Mutating a minibinder against ribosomal RNA small subunit methyltransferase I

The target was bacterial ribosomal RNA small subunit methyltransferase I.

Target sequence: MTSGTLYVIGLPIGNLKDISHHAQEVLQKLNILACEDTRHAFQLLKDLNLPHNKKLISLYKDNEQRRVPILLKLLKEGNDIGLIVSRGMPLISDPGYVCIREIIQQNIPLHILPGPSACTAALAISGLPPDKFVFLGFPPRKPGKQKNFFEKYAKLEITLIFYESPRRIDKTLHNLEPLFGTWNIAICRELTKIHEEVIRGNYSETLNSLKEKKWLGEMTILISPKI

Starting binder sequence: MLYEVRVENEVGGEMSLWVPVDSAEEVDSDPEFDRVFRLLASPSSRVRIRVEPLDGDPDDTPLAEEIARRLLRRLRRVRRELER

This is the structural model for those sequences.
Amino acid sequence: MTSGTLYVIGLPIGNLKDISHHAQEVLQKLNILACEDTRHAFQLLKDLNLPHNKKLISLYKDNEQRRVPILLKLLKEGNDIGLIVSRGMPLISDPGYVCIREIIQQNIPLHILPGPSACTAALAISGLPPDKFVFLGFPPRKPGKQKNFFEKYAKLEITLIFYESPRRIDKTLHNLEPLFGTWNIAICRELTKIHEEVIRGNYSETLNSLKEKKWLGEMTILISPKI
Amino acid sequence: MLYEVRVENEVGGEMSLWVPVDSAEEVDSDPEFDRVFRLLASPSSRVRIRVEPLDGDPDDTPLAEEIARRLLRRLRRVRRELER
């Protein structure tokens, strides 16, 4: 019996028009989706006018270890499964790594359907050097751990990219100012949407100019040394 | 054990979830069901829940029925919250 294929499917980060034709074709045919949020997956399929009577299996951080054996069993039985997250590329700050590792170890067919990522989209329009960078995900929450975490990467003197929430961005930027105050920063929000915003400048000057800003939605922050 | 949980409303909303459950209590703590119920119960006064073991083992029917009862209690709670 031939195993099914796991399809890793990139989805839009904010604009539904950004879904690839290939991803739509595959989503049209797949009967089973592993998804971070089954409600969002259902709504996405409806919004794209795709079949939305699919079998949905949740796969998120806290349940991934227990879901992987079930997904492997279904694949070995010959079922094709799509892996999606709520927005963007699976595995970029999202669950799925444990699943992909096991799929590879067991020689189950694995296919990629590329799509947008907030990280690379932000980099492309940041105005910061793009040739070498480190993506750092969401930083540690506690100020001391956060400083220690970033000190290691400051030594590389390349573009650093991380995500932050609206509740935490002001605290994080103030906490990191001793390390990066002379660096350049770009703050990207609402990428691909009507109110897309990119704020660029010197780190300390930008932080000072943003004292009154009200943040909404998650952000991609890029910092790079001045050259 | 894998169970199929189907949630349907009167206005064409239908979700099929494949859920591994070893004991019925596990569904009480899964936040996914509240999200699903809010989505499907918001536009409709009637929502139906059906739970079946995926492999059809008759020894699993009592657990499927208990899962369904627990999920129905959660649906009723969500519906009361929506009516506020």
């Amino acid at each position: 019996m031939t195993s099914g294929t796991l399809y890793v499917i990139g989805l839009p980060i904010g604009n539904l028009k950004d879904i690839s034709h290939h991803a739509q074709e595959v989503l049209q045919k797949l009967n089973i989706l592993a998804c971070e949020d089954t409600r969002h997956a259902f709504q996405l399929l409806k919004d794209l006018n795709l079949p939305h009577n699919k079998k949905l299996i949740s796969l998120y951080k806290d349940n991934e270890q227990r879901r992987v054996p079930i997904l492997l069993k279904l694949l070995k039985e010959g079922n094709d499964i799509g892996l999606i997250v709520s927005r963007g590329m699976p595995l970029i700050s999202d669950p799925g790594y444990v699943c992909i590792r096991e799929i590879i170890q067991q020689n189950i067919p694995l296919h990629i359907l590329p799509g947008p990522s907030a990280c690379t989209a932000a980099l492309a329009i940041s105005g910061l050097p793009p040739d070498k960078f480190v993506f750092l995900g969401f930083p540690p929450r506690k100020p001391g751990k956060q400083k220690n975490f970033f000190e290691k990467y400051a030594k590389l003197e390349i573009t650093l990219i991380f995500y932050e929430s609206p509740r935490r961005i002001d605290k994080t930027l103030h906490n990191l100012e001793p390390l990066f105050g002379t660096w350049n920063i770009a703050i990207c929000r609402e990428l691909t949407k009507i109110h897309e915003e990119v704020i660029r400048g010197n780190y300390s000057e930008t932080l000072n100019s943003l004292k009154e800003k009200k943040w909404l939605g998650e952000m991609t922050i890029l910092i790079s040394p001045k050259i | 054990m894998l169970y199929e949980v189907r949630v349907e409303n009167e206005v064409g909303g239908e979700m099929s979830l494949w859920v591994p459950v070893d004991s019925a209590e596990e569904v009480d703590s899964d936040p996914e069901f509240d999200r699903v119920f809010r989505l499907l119960a918001s536009p409709s006064s009637r929502v139906r829940i059906r739970v079946e073991p995926l492999d059809g083992d008759p020894d699993d029917t009592p657990l499927a029925e208990e899962i369904a009862r627990r999920l129905l209690r959660r649906l009723r709670r969500v519906r009361r919250e929506l009516e506020r």

All structures and effects on binding were computed rather than measured, so they may be mistaken.

1. The first variant combined E4L, M15K, L17F and R35K, and it ranked far worse than the starting design. Originally, E4 on the binder's first strand formed a salt bridge with target K55, and R35 on its second helix lay against target R39. On its second strand, M15 rested on target T38 and F42, and L17 on target T38 and L56. The variant could not be placed reliably on the target, so its contacts were unknown. A charge at position 15 or a bulky ring at 17 may have spoiled the nonpolar packing, but no single mutation could be blamed. The starting design remained the current lead.

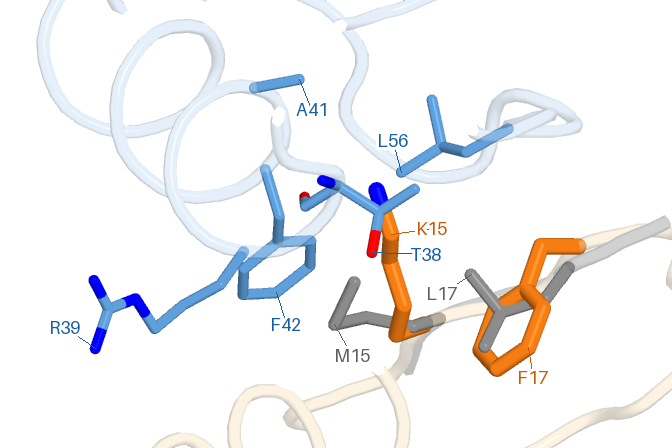
M15K and L17F overlaid on the earlier pose, with old side chains in gray, new ones in orange, and target T38, R39, A41, F42 and L56 in blue. In every panel, a dashed line is a polar contact in that particular model; some don't hold up in repeat predictions, and the text doesn't count them.

2. S29T, in the binder's first helix, left predicted affinity about the same. Neither serine nor threonine made lasting contact with the target, so the extra methyl group probably had nothing to act on. The mutation was not kept.

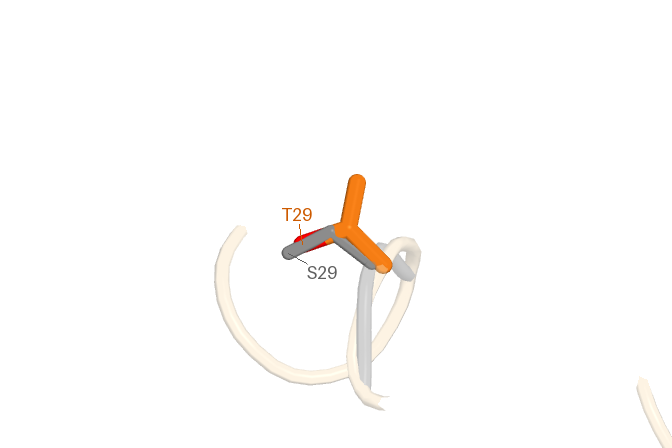
S29T, with no target residue near enough to be drawn.

3. With G12K, predicted affinity rose. The glycine, in the loop between the binder's first two strands, had no stable partner on the target, whereas the lysine made a backbone hydrogen bond to target K46. Because the bond used the backbone, the benefit may have come from a less flexible loop more than from the added charge. This variant became the current lead.

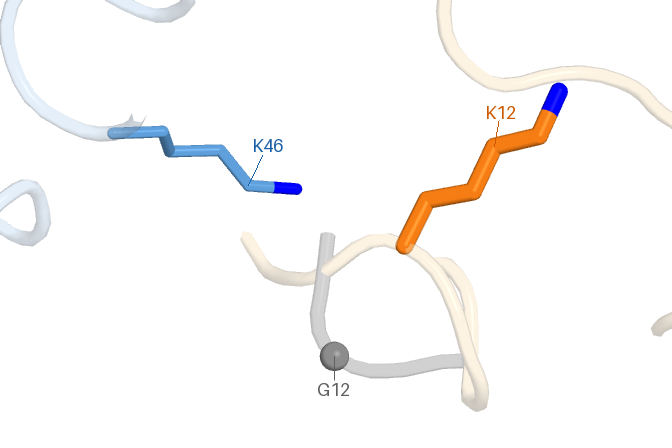
G12K near target K46, with the old binder overlaid on the new pose.

4. M15T made the design a far poorer predicted binder. Methionine had reached from the binder's second strand to target T38 and F42, and with threonine no dependable binding arrangement emerged. Threonine suits strands, but it is short, branched and partly polar, and it probably could not cover the target's aromatic ring as the long, flexible methionine did. M15 was retained.

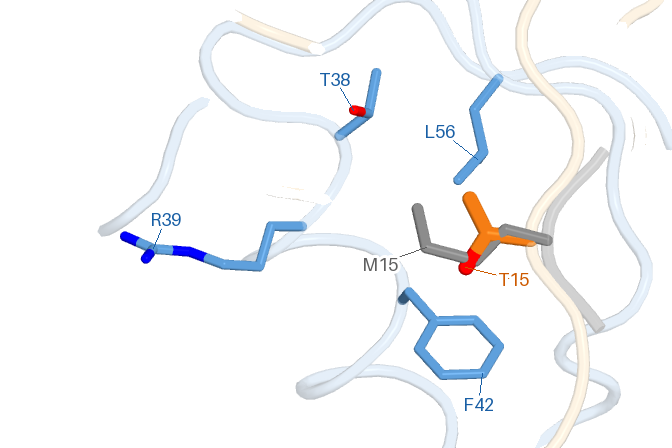
M15T overlaid on the earlier pose, beside target T38, R39, F42 and L56.

5. Further along the same strand, L17A caused predicted affinity to fall sharply. Leucine had nestled against target T38 and L56, while the alanine variant's position on the target was uncertain. Trimming the side chain to a methyl group likely left a gap beside the place where the binder and target strands paired. The current lead was unchanged.

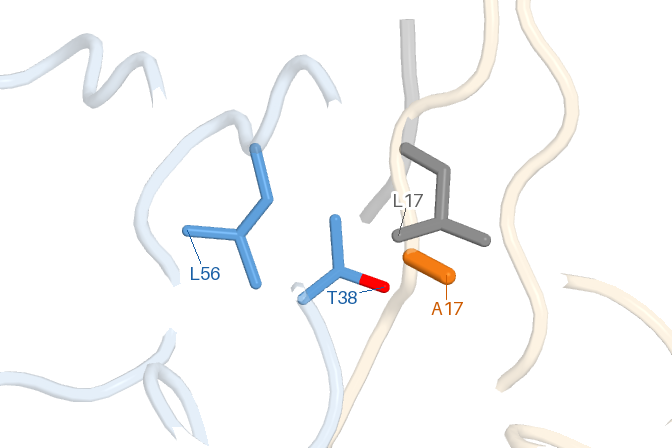
L17A overlaid on the earlier pose, beside target T38 and L56.

6. The V21L variant was predicted to bind more tightly. At the end of the binder's second strand, valine and leucine alike only grazed target R66, so the contacts did not explain the gain. V21L joined G12K in the current lead.

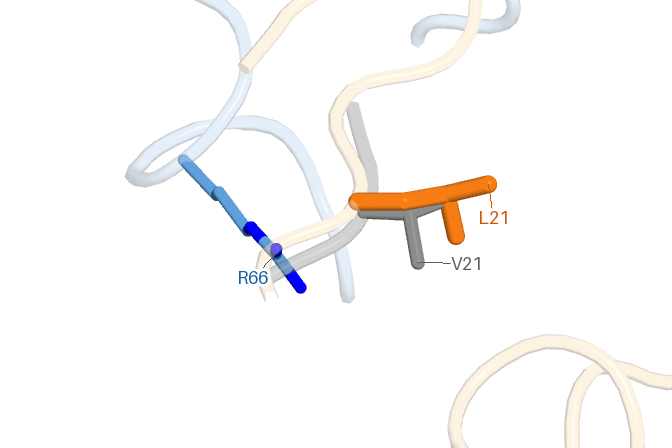
V21L next to target R66.

7. L40H, in the binder's second helix, ranked far worse. Leucine had leaned on target F42, and the histidine variant gave no trustworthy model of the complex. Although histidine has a ring, it is much more polar than leucine and may have been a poor match for the nonpolar patch around F42. The mutation was dropped.

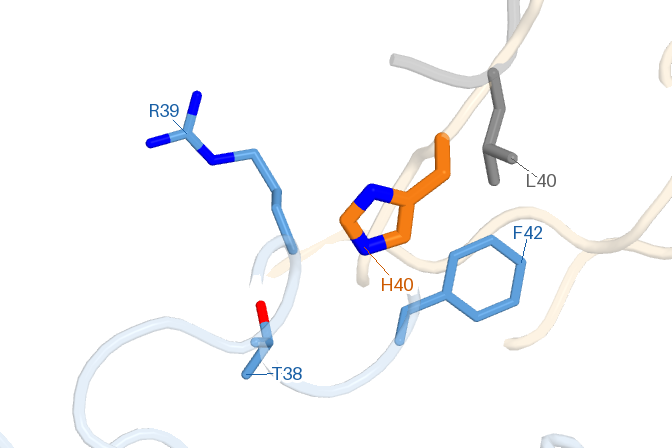
L40H overlaid on the earlier pose, near target T38, R39 and F42.

8. Together, E4W, W18L, L21W and D22G produced a large fall in predicted affinity. On the binder's second strand, W18 had spread across target I32, K55, I57 and L74. Leucine kept the backbone hydrogen bond with target L56 but lost that packing. Binder W4 still lay against target K55 without the glutamate's salt bridge, and W21 lost the leucine's light touch on target R66. D22G removed a salt bridge from a binder loop to R66, and the one from binder E26 to R66 also vanished. The losses of aromatic packing and of charge pairing were both plausible causes, and this variant could not separate them. None of its mutations was kept.

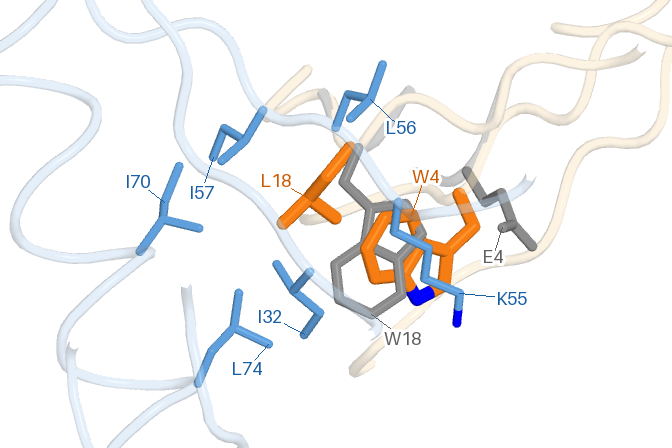
W18L and E4W among target I32, K55, L56, I57, I70 and L74.

9. The charge reversal E4K was predicted to make the design bind much more weakly. The binder's glutamate had both rested on target K55 and formed a salt bridge with it, whereas the lysine variant had no well-defined place on the target. Repulsion between neighboring positive charges was a likely reason, beyond the simple loss of the bridge. E4 stayed in the current lead.

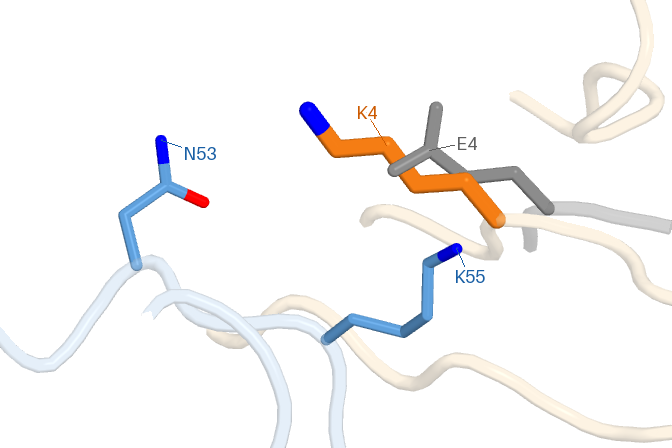
E4K near target N53 and K55.

10. L2Y, on the binder's first strand, gave a far poorer predicted binder. Leucine had fitted against I70 and L74 on a target helix, and the tyrosine's contacts could not be established. Its larger, rigid ring and polar hydroxyl group may not have suited this aliphatic surface. The variant was set aside.

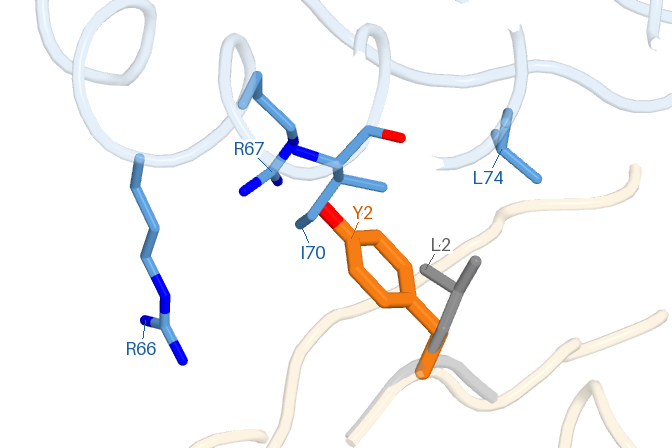
L2Y overlaid on the earlier pose, near target R66, R67, I70 and L74.

11. When E14A, S16T and L39F were made together, predicted affinity rose. On the binder's second strand, A14 skimmed target F42 and H52 as the glutamate had, and T16 preserved the serine's contact with target K55 and its backbone hydrogen bond with target L56. In the second helix, F39 met target R39 and F42, as leucine had. Elsewhere, binder M15 gained contact with target R39, while binder E4 lost its salt bridge with K55, which suggested that this bridge was dispensable. Threonine's preference for strands, or phenylalanine's broad face against an arginine and another ring, could have helped, but neither was tested alone. All three mutations entered the current lead.

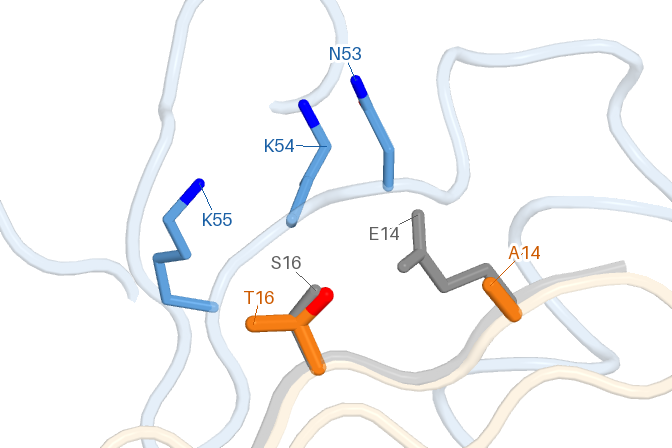
S16T and E14A with target N53, K54 and K55.

12. The variant carrying N9S, V27A, L40M and G56P ranked better. Binder positions 9, 27 and 56, in the first strand, the first helix and a loop respectively, had no persistent target contact before or after. L40 by then only brushed target F42, and methionine settled against it more fully. Meanwhile, binder M15 lost its contacts with target T38 and R39, and binder P20 lost a backbone hydrogen bond to target R66. A flexible nonpolar side chain reaching F42 was a reasonable explanation, consistent with the result for L40H, although the other mutations could have acted through the binder's fold. All four were carried forward.

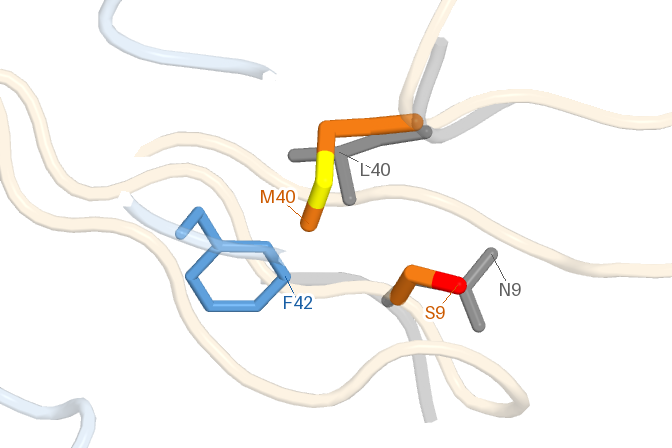
L40M and N9S, shown with target F42.

13. L2M, E4D, K12R and G13L sent predicted affinity steeply down. In the current lead, L2 sat against target I70, E4 lightly touched target K55, the K12 backbone bonded to target K46, and G13 just reached target F42. The variant's modelled complex was too uncertain to show what replaced these contacts. Three mutations were chemically mild, while G13L put a bulky side chain in a loop that may have needed glycine's freedom, but their effects could not be told apart. The current lead stood.

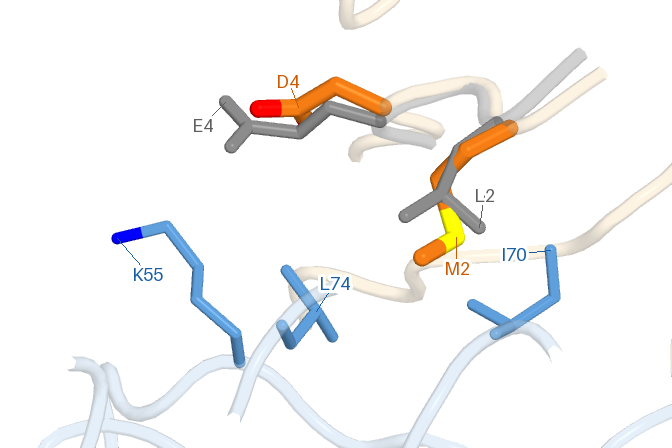
L2M and E4D near target K55, I70 and L74.

14. With K12A, G13L, M15F and L21I, the design was predicted to bind far more weakly. No reliable arrangement showed what became of the bond from binder K12 to target K46, the packing of M15 against target F42, or the light contacts of G13 with F42 and L21 with target R66. G13L had now appeared in two unfavorable variants, though never alone. A rigid phenylalanine at position 15 might also have crowded the space that methionine filled. These mutations were discarded.

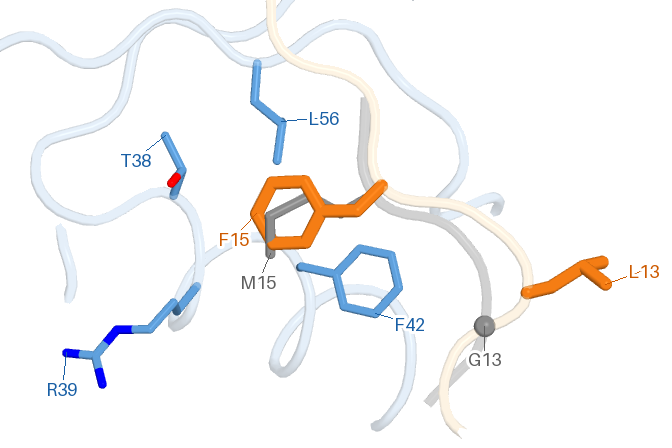
M15F and G13L near target T38, R39, F42 and L56.

15. The combination of T16E, P20W and F39D ranked far worse. On the binder's second strand, T16 had contacted target K55 and paired with the backbone of target L56, and P20 had tucked against target R66, R67 and I70. Binder F39 had covered target R39 and F42. The variant could not be positioned with confidence, even though its new acidic groups replaced residues beside positive target side chains. Any attraction may have been outweighed by lost nonpolar packing, or by the bulk of tryptophan in place of a compact proline. Nothing was carried forward.

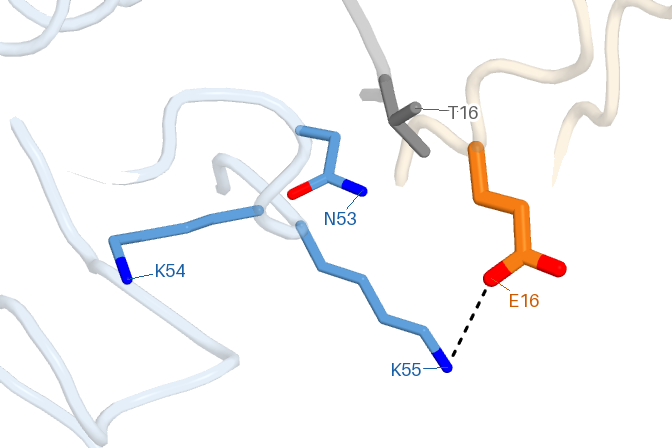
T16E near target N53, K54 and K55.

16. L2N, L17I, V19L and V36K yielded a much poorer predicted binder. Beforehand, binder L2 had rested on target I70 and L17 on target T38, while V19 on the second strand grazed target R67 and V36 on the second helix grazed target T38 and R39. The new contacts were unresolved. Polar asparagine beside I70 and a positive lysine near R39 were both plausible liabilities, and the reshaped strand residues may also have mattered. The current lead was kept.

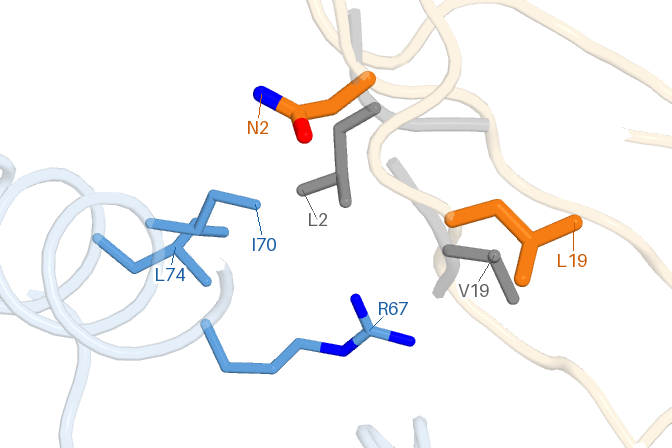
L2N and V19L overlaid on the earlier pose, near target R67, I70 and L74.

The best design overall was variant 12, which carried N9S, G12K, E14A, S16T, V21L, V27A, L39F, L40M and G56P. It ranked far better than the starting design, and its interface was predicted with confidence.

Final binder sequence: MLYEVRVESEVKGAMTLWVPLDSAEEADSDPEFDRVFRFMASPSSRVRIRVEPLDPDPDDTPLAEEIARRLLRRLRRVRRELER

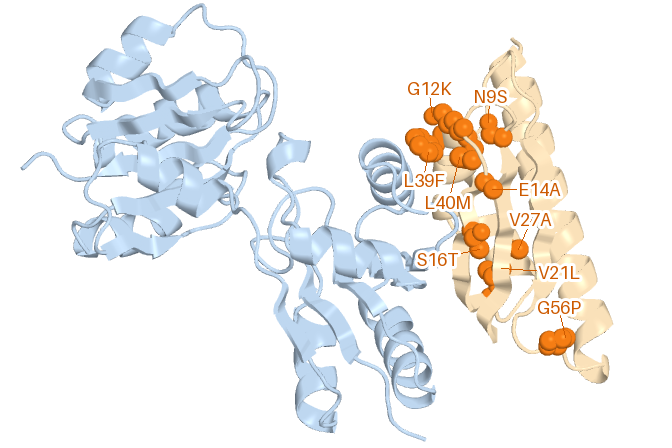
The whole final complex, with the target in pale blue, the binder in pale orange, and side chains that differ from the start as orange spheres.

For this target, the predictions favored a binder strand whose backbone paired with target L56 through positions 16 and 18. Along that strand they favored a small residue such as threonine at 16, leucine at 17 against target T38, a broad tryptophan at 18 over target I32, K55, I57 and L74, and a compact proline at 20 against target R66, R67 and I70. Leucine at binder position 2 added to the cover of I70. Around target F42, they favored a nonpolar cluster of binder M15, F39 and M40.

The favored polar contacts ran from acidic binder residues: D22 and E26 to target R66, and E32, which was never mutated, to target R67, T38 and S58. The binder's loop backbone at position 12 also bonded to target K46.

The clearest things to avoid came from single mutations: short side chains at binder positions 15 and 17, polar rings at 2 and 40, and a positive charge at 4, facing target K55. The preferences at 16, 18, 20, 22 and 39, and for glycine at 13, were less certain because those positions changed only alongside others.